Scientist: The target is a FeoA family protein from Fusobacterium: MVVPLAFAEQNKYFTIKNINSSSREKITLAEKGICTGNKICLIKNTSDNFIVKIGQCQYVIGFGFARNIMVEC

The starting nanobody, numbered sequentially, is: QVQLQESGGGLVQAGGSLRLSCAASGRTISNYLIGWFRQAPGKEREFVATVDPRHDLAVYADFVKGRFTLSRDNAKNMVYLQMNSLKPEDTAVYYCGAGKNYGRFNREDAYDYWGQGTQVTVSS

A model of the two together, with the target as the first chain:
């Protein structure tokens, strides 16, 4: 089942299936290691902010990104 | 406490459409994940679709394949399930649920409040 990261279970790693964002937004995400095929973990889902972990790095991304990052559950 | 009531079920021919409504009372649904499940005779209740109340973001079961669309009206405290291109396999009692566990959105245990269900019958 492929779902937006916004619906992912916390503290589990998922494979990014695709990203439904503009080319500019995809480049921004790719600079953080957020790209198709990589593993991502949702650490915390707050109202409009999502703490994610890629490798050993953590980032805060907004809902606009989290809704468009599709992960395989 | 949230009370939920489904409506809009009925008998329809294959290929037809129905619009189900989930009316909530007691509290606003704006802070609840609102999901639709269905149960055919002799089967377990299965996930159909759910919507994030704050951002109007919906997730659908794979068998839906674009045939169903969720929408919501927070002012009326309503969620709607538009069902198009109905098949006999869609025959079931449809239930709406309200809960807060986003990570388990496709499981019954994510939902704390349930309606009584509405029957959908699709004839061939």
């Amino acid at each position: 089942m492929v779902v937006p990261l916004a619906f992912a279970e916390q503290n589990k790693y998922f494979t990014i299936k695709n990203i439904n964002s503009s080319s500019r937004e995809k480049i921004t995400l790719a600079e953080k290691g957020i790209c198709t095929g990589n593993k991502i973990c949702l650490i915390k889902n707050t109202s409009d902010n999502f703490i994610v972990k890629i490798g050993q790095c953590q980032y805060v991304i907004g809902f606009g990104f989290a809704r468009n990052i599709m992960v395989e559950c | 406490q949230v009370q939920l009531q489904e409506s809009g079920g009925g008998l329809v021919q294959a290929g037809g459409s129905l619009r189900l409504s989930c009316a909530a009372s007691g509290r606003t649904i704006s802070n609840y994940l609102i999901g639709w499940f269905r149960q055919a005779p002799g089967k377990e209740r299965e996930f159909v679709a759910t919507v994030d109340p704050r951002h109007d973001l919906a997730v659908y079961a794979d068998f839906v394949k674009g045939r169903f669309t969720l929408s919501r009206d927070n002012a009326k405290n309503m969620v709607y399930l538009q069902m198009n291109s109905l098949k006999p396999e869609d025959t079931a009692v449809y239930y709406c649920g309200a809960g807060k566990n986003y990570g388990r959105f496709n499981r019954e245990d994510a939902y704390d409040y349930w309606g009584q269900g509405t029957q959908v019958t699709v004839s061939s």

All structures and binding outcomes here are computed, not measured.

What happens with L33Y+D52F+F105L? The nanobody's Leu33 in CDR1, Asp52 in CDR2 and Phe105 in CDR3 all touch the target's Phe7, and Phe105 also reaches its Met1 and Val3.

Colleague: Computed binding goes down, and no reliable pose emerges. The added rings may crowd the target's Phe7, or leucine may cover too little, but these effects can't be separated.

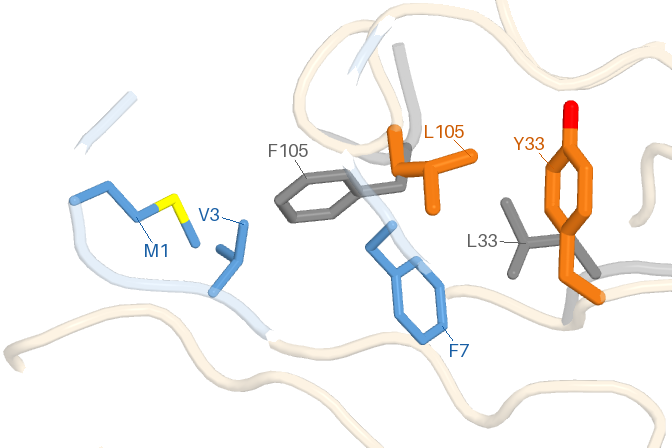
F105L and L33Y, overlaid on the earlier design's pose near target Met1, Val3 and Phe7, with old side chains gray, new ones orange and target residues blue. Each close-up shows one of several predicted models, with close polar atoms joined by dashes; the description keeps to bonds found in a majority of the models.

Scientist: And H55F alone? His55, in CDR2, rests against the target's Phe63.

Colleague: It brings computed binding down, with the pose again uncertain. Phenylalanine keeps a ring but lacks histidine's polar nitrogens, which may matter here.

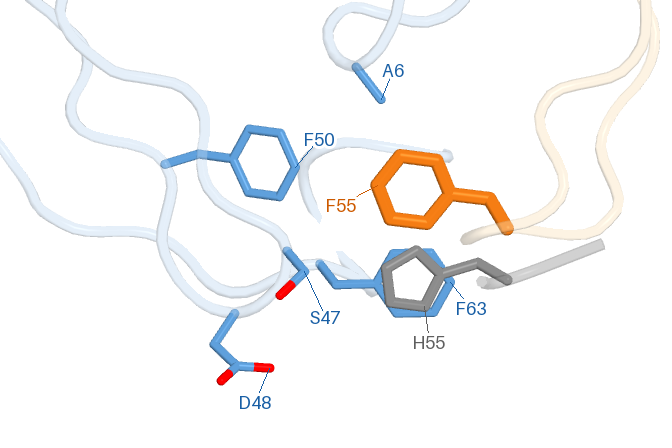
H55F near target Ala6, Ser47, Asp48, Phe50 and Phe63.

Scientist: What about T28S+P53V? Neither Thr28 in CDR1 nor Pro53 in CDR2 has a lasting contact with the target.

Colleague: Computed binding goes up sharply, making this the running best. The new residues make no lasting contact either, so contacts don't explain it. Removing proline could let CDR2 settle differently, though the serine might also contribute.

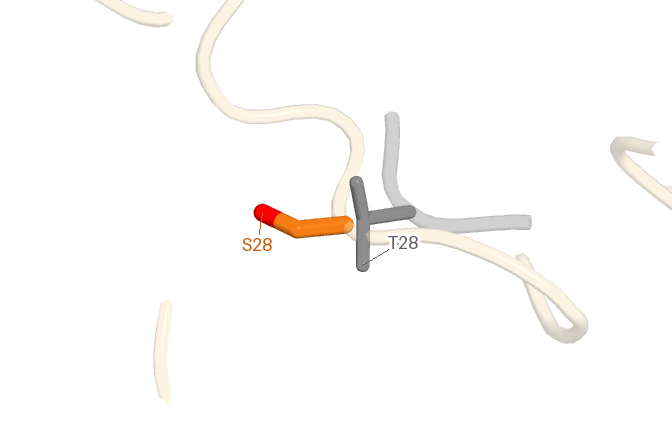
T28S, with no target residue close enough to draw.

Scientist: From there, what does Y102P do? Tyr102, in CDR3, only grazes the target's Ala6, Phe7 and Asn45.

Colleague: Computed binding goes up, and the running best now includes Pro102. It sits against the target's Phe7, as the nanobody's Thr50 now does too. A compact, rigid proline probably fits beside that ring better than tyrosine, and may steady the loop.

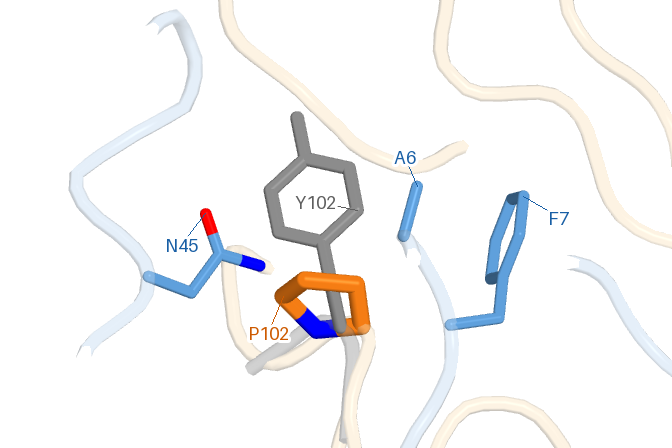
Y102P beside target Ala6, Phe7 and Asn45.

Scientist: Arg54 in CDR2 forms a salt bridge with the target's Asp48. How does R54K fare?

Colleague: Computed binding holds about level, so the running best keeps arginine. Lysine makes the same bridge, suggesting that either positive side chain serves.

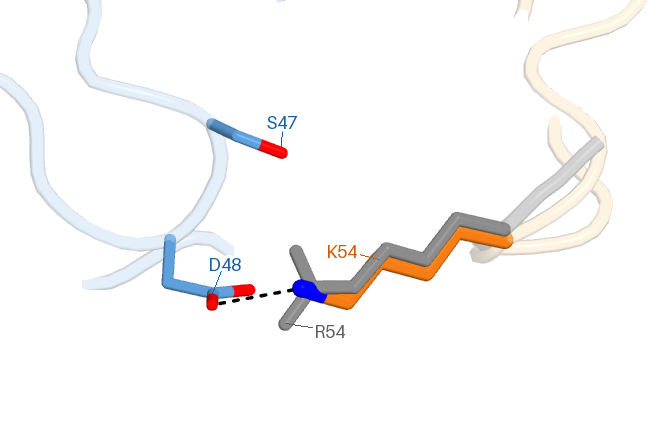
R54K beside target Ser47 and Asp48.

Scientist: And F105Q, replacing the ring that lies on the target's Met1, Val3 and Phe7?

Colleague: Computed binding goes down steeply, and the nanobody has no dependable placement. Polar glutamine is probably a poor substitute for a broad ring on that hydrophobic patch.

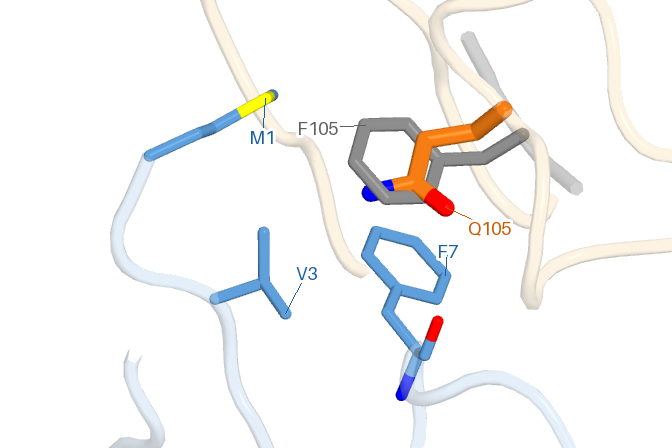
F105Q near target Met1, Val3 and Phe7.

Scientist: What about N101D? Asn101 is in CDR3, without a consistent target contact.

Colleague: There is little change in computed binding, and it isn't kept. Asp101 makes no consistent contact either. The nanobody's Arg104 loses its salt bridge to the target's Glu9, so that bridge seems dispensable.

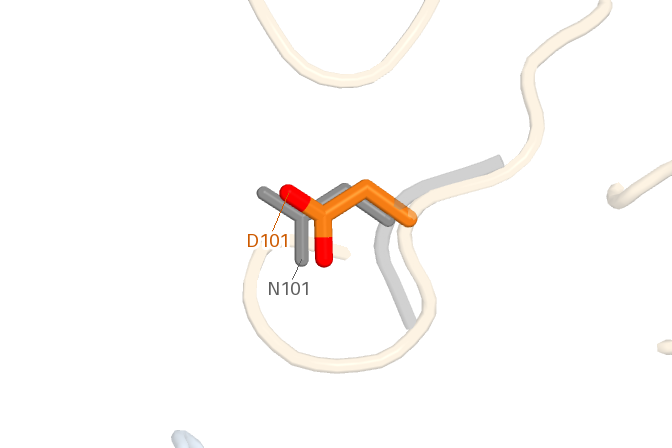
N101D, with no target residue within drawing range.

Scientist: Suppose we take R54K+K100R. Arg54 pairs with the target's Asp48, while Lys100 in CDR3 has no regular partner on the target.

Colleague: Computed binding stays about the same, as does the running best. Lys54 keeps the bridge and Arg100 finds no partner. Both replacements preserve charge, which may be why so little changes.

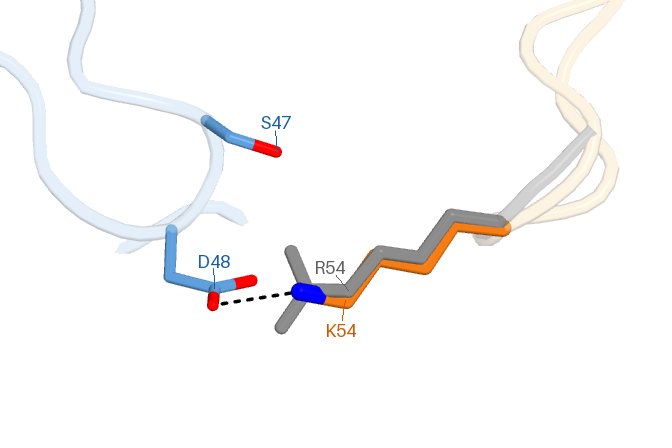
R54K with target Ser47 and Asp48.

Scientist: How about D52L+P102Y? Asp52 lightly brushes the target's Phe7 and Phe63, and Pro102 lies against that same Phe7.

Colleague: Down goes computed binding, by a lot. Leu52 meets the target's Phe7, but Tyr102 rests on its Asn45 instead. The nanobody's His55 gains a hydrogen bond to the backbone of target Ser47, while its Phe47, Thr50 and Leu57 lose contact with target Met1, Phe7 and Arg67, respectively. Undoing the helpful proline probably accounts for some of the drop; leucine's share is unclear.

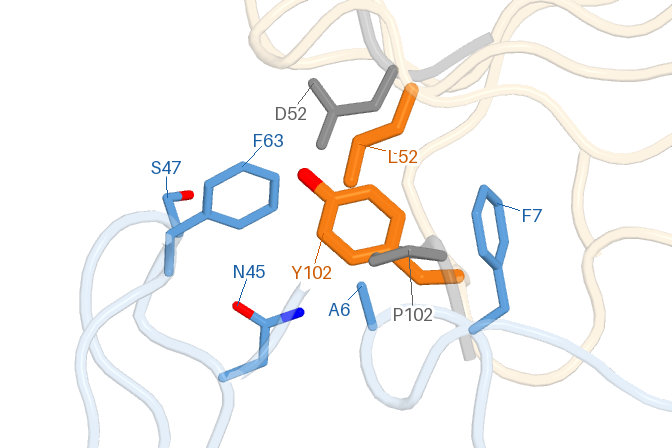
P102Y and D52L among target Ala6, Phe7, Asn45, Ser47 and Phe63.

Scientist: What does R54S+H55L do? Arg54 bridges to the target's Asp48. His55 hydrogen-bonds to that aspartate and touches the target's Ser47 and Phe63.

Colleague: It sends computed binding far down. Leu55 keeps the packing, but neither new residue bonds to the target's Asp48. The nanobody's Leu57 also leaves target Arg67, although Asp52 and Val59 gain contact with target Phe7 and Val3. Depriving the aspartate of these polar partners is a plausible cause.

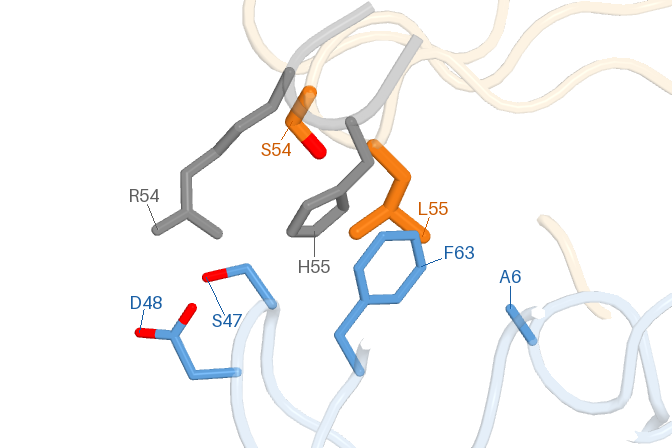
H55L and R54S near target Ala6, Ser47, Asp48 and Phe63.

Scientist: And L33V+F105I? Leu33 touches the target's Phe7, and Phe105 covers its Met1, Val3 and Phe7.

Colleague: Computed binding goes down heavily, with no trustworthy pose. Both side chains stay hydrophobic but shrink, so size and shape probably matter too. I can't assign the loss to either alone.

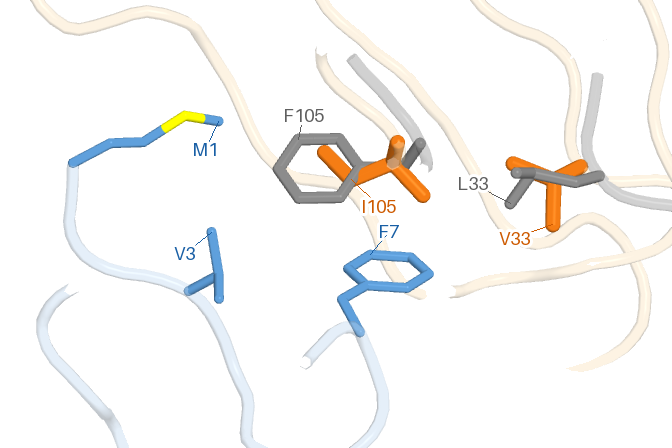
F105I and L33V near target Met1, Val3 and Phe7.

Scientist: Consider T50M+L57Y+R104E. In CDR2, Thr50 meets the target's Phe7 and Leu57 spans its Pro4, Phe7, Phe63 and Arg67. In CDR3, Arg104 pairs with its Glu9.

Colleague: For that variant, computed binding goes a long way down. Met50 and Tyr57 keep those partners, but Glu104 puts a negative charge beside the target's Glu9. The nanobody's Leu33 and Phe47 lose their contacts, while Asp52 and His55 gain some. Charge repulsion and crowding by larger side chains could both contribute.

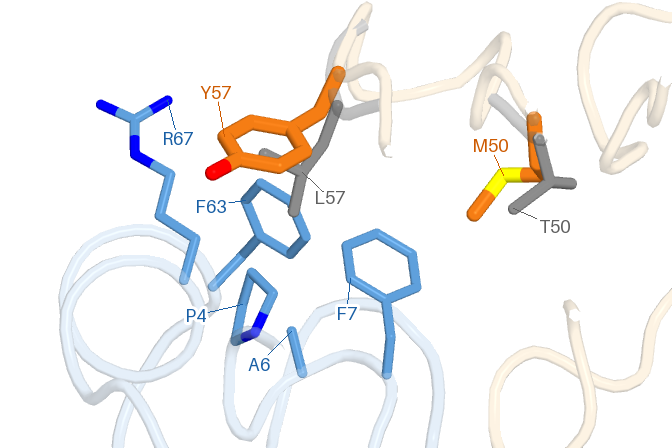
L57Y and T50M against target Pro4, Ala6, Phe7, Phe63 and Arg67.

Scientist: What about T50Q+G103H? Thr50 sits on the target's Phe7, and Gly103 in CDR3 just skims its Phe7, Ala8 and Glu9.

Colleague: Computed binding goes down markedly. His103 hydrogen-bonds to the target's Asn45 and the backbone of its Ala6 and Ala8, and touches its Gln10. Yet Gln50 hardly reaches target Phe7, Leu33 leaves it, and the His55 bond to target Asp48 and Arg104 bridge to target Glu9 disappear. The added bulk may shift the interface, so that new contacts come at the expense of better ones.

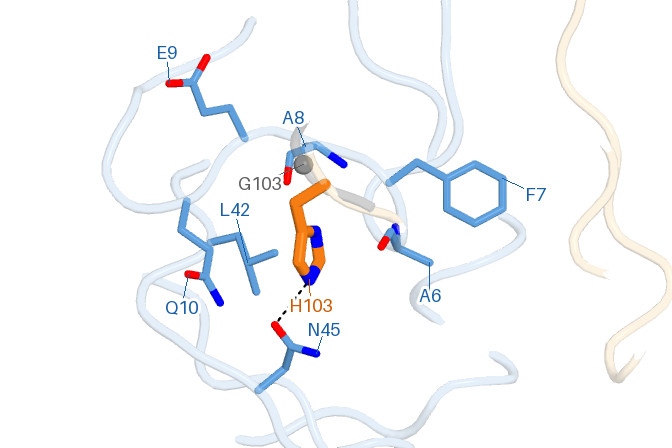
G103H among target Ala6, Phe7, Ala8, Glu9, Gln10, Leu42 and Asn45.

Scientist: And R104H, changing the arginine that bridges to the target's Glu9?

Colleague: That leaves computed binding essentially unchanged, and Arg104 stays. Histidine touches the glutamate and hydrogen-bonds to it, so a full positive charge appears unnecessary here.

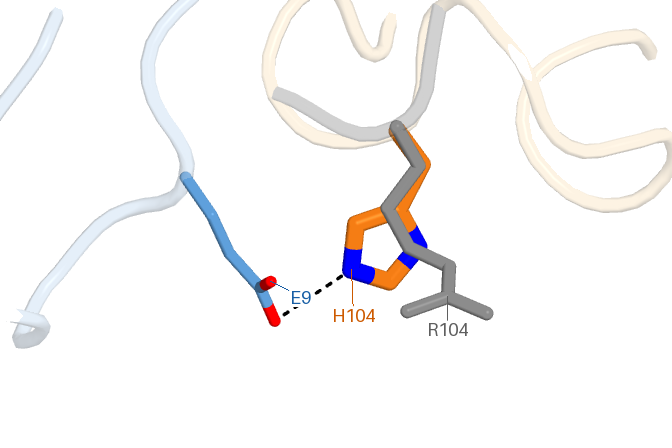
R104H beside target Glu9.

Scientist: How does L33I+I34V+R54K compare? Leu33 contacts the target's Phe7, its CDR1 neighbor Ile34 has no lasting target contact, and Arg54 pairs with the target's Asp48.

Colleague: Computed binding goes up, and all three replacements enter the running best. Ile33 only grazes the target's Phe7, while Asp52 now rests against it. Val34 stays out of contact and Lys54 keeps the bridge. Since R54K alone makes little difference, the CDR1 pair may be responsible, perhaps by adjusting how the loops sit.

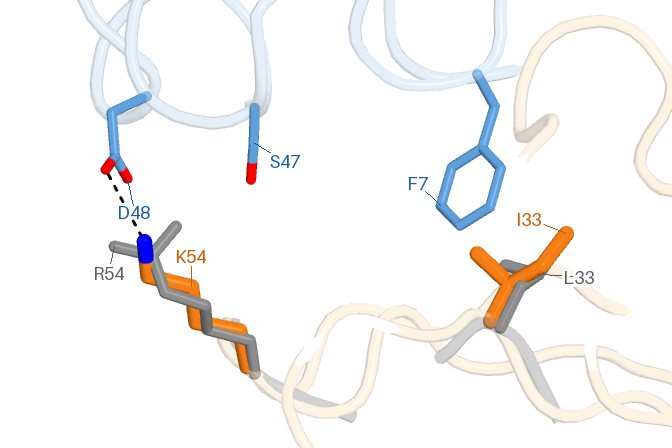
R54K and L33I with target Phe7, Ser47 and Asp48.

Scientist: With Lys54 now bridging to the target's Asp48, what does K54S do?

Colleague: It takes computed binding down. The bridge is gone and Thr50 slips off the target's Phe7, though Val59 picks up its Val3 and Pro4. With arginine and lysine performing alike, this points to a long, positive side chain at 54.

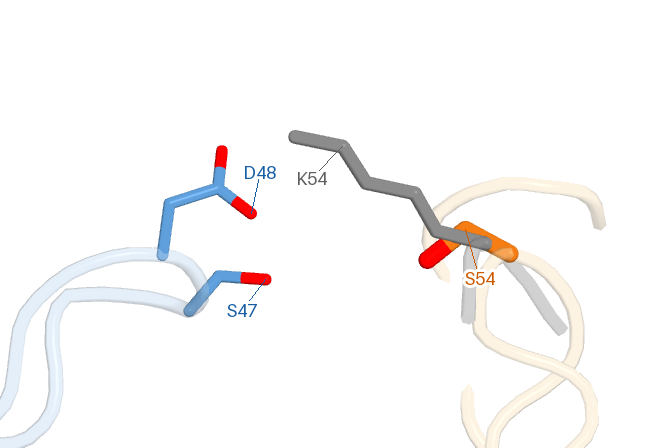
K54S near target Ser47 and Asp48.

Scientist: What about I33L+H55F+R107Y? Ile33 skims the target's Phe7. His55 touches its Ser47 and Phe63 and hydrogen-bonds to its Asp48. Arg107, in CDR3, bridges to its Glu9 while lying near its positive Lys12.

Colleague: Computed binding goes down substantially. Leu33 regains fuller contact with the target's Phe7, Phe55 lies against its Asp48 and Phe63 without the hydrogen bond, and Tyr107 has no steady partner. H55F also hurts on its own in the starting design, making it a suspect, but the lost bridge and the return to leucine may add to the drop.

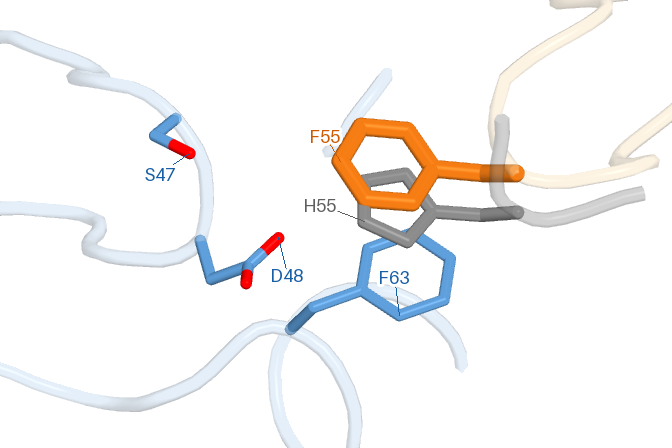
H55F beside target Ser47, Asp48 and Phe63.

Scientist: And D56G+N101D? Neither Asp56 in CDR2 nor Asn101 holds a contact with the target.

Colleague: Computed binding scarcely moves, so neither is adopted. Both positions remain out of contact. The nanobody's Val59 gains the target's Val3 and Pro4, and Arg104 again loses its bridge to target Glu9 at no evident net cost.

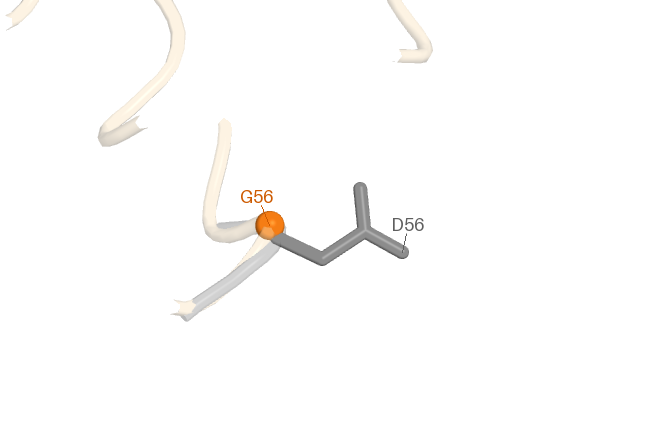
D56G, with no target residue near enough to show.

Scientist: Which design comes out best overall?

Colleague: The one carrying T28S+L33I+I34V+P53V+R54K+Y102P. Its computed binding is far above the starting design's, and its modelled interface is confident.

Its sequence is: QVQLQESGGGLVQAGGSLRLSCAASGRSISNYIVGWFRQAPGKEREFVATVDVKHDLAVYADFVKGRFTLSRDNAKNMVYLQMNSLKPEDTAVYYCGAGKNPGRFNREDAYDYWGQGTQVTVSS

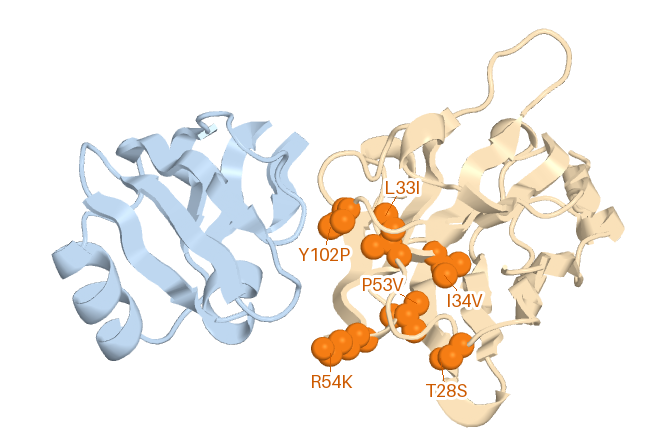
The whole final complex, with the target pale blue, the nanobody pale orange and side chains that differ from the start as orange spheres.

Scientist: So what does this target want from a binder?

Colleague: The predictions favor a close fit around the target's Phe7, supplied by the nanobody's Thr50, Asp52, Leu57, Val59, Pro102 and Phe105. They favor compact proline over tyrosine at 102, and an aromatic ring at 105, which also covers target Met1 and Val3. The framework's Phe47 adds to the cover on target Met1, while Leu57 extends to target Pro4, Phe63 and Arg67.

For the target's Asp48, they favor lysine or arginine at 54 and histidine at 55, which can hydrogen-bond while packing against target Phe63. The target's Glu9 pairs with Arg104 and Arg107, though histidine does about as well at 104. Ser28 with Val53, and Ile33 with Val34, are worth keeping despite little direct contact, with each supported only as part of a combination.

The predictions argue against a polar side chain at 105, a purely hydrophobic one at 55, and losing the charge at 54. More tentatively, since these come only from combined replacements, they discourage smaller hydrophobic residues at 105, extra bulk around the target's Phe7, and a negative charge facing its Glu9.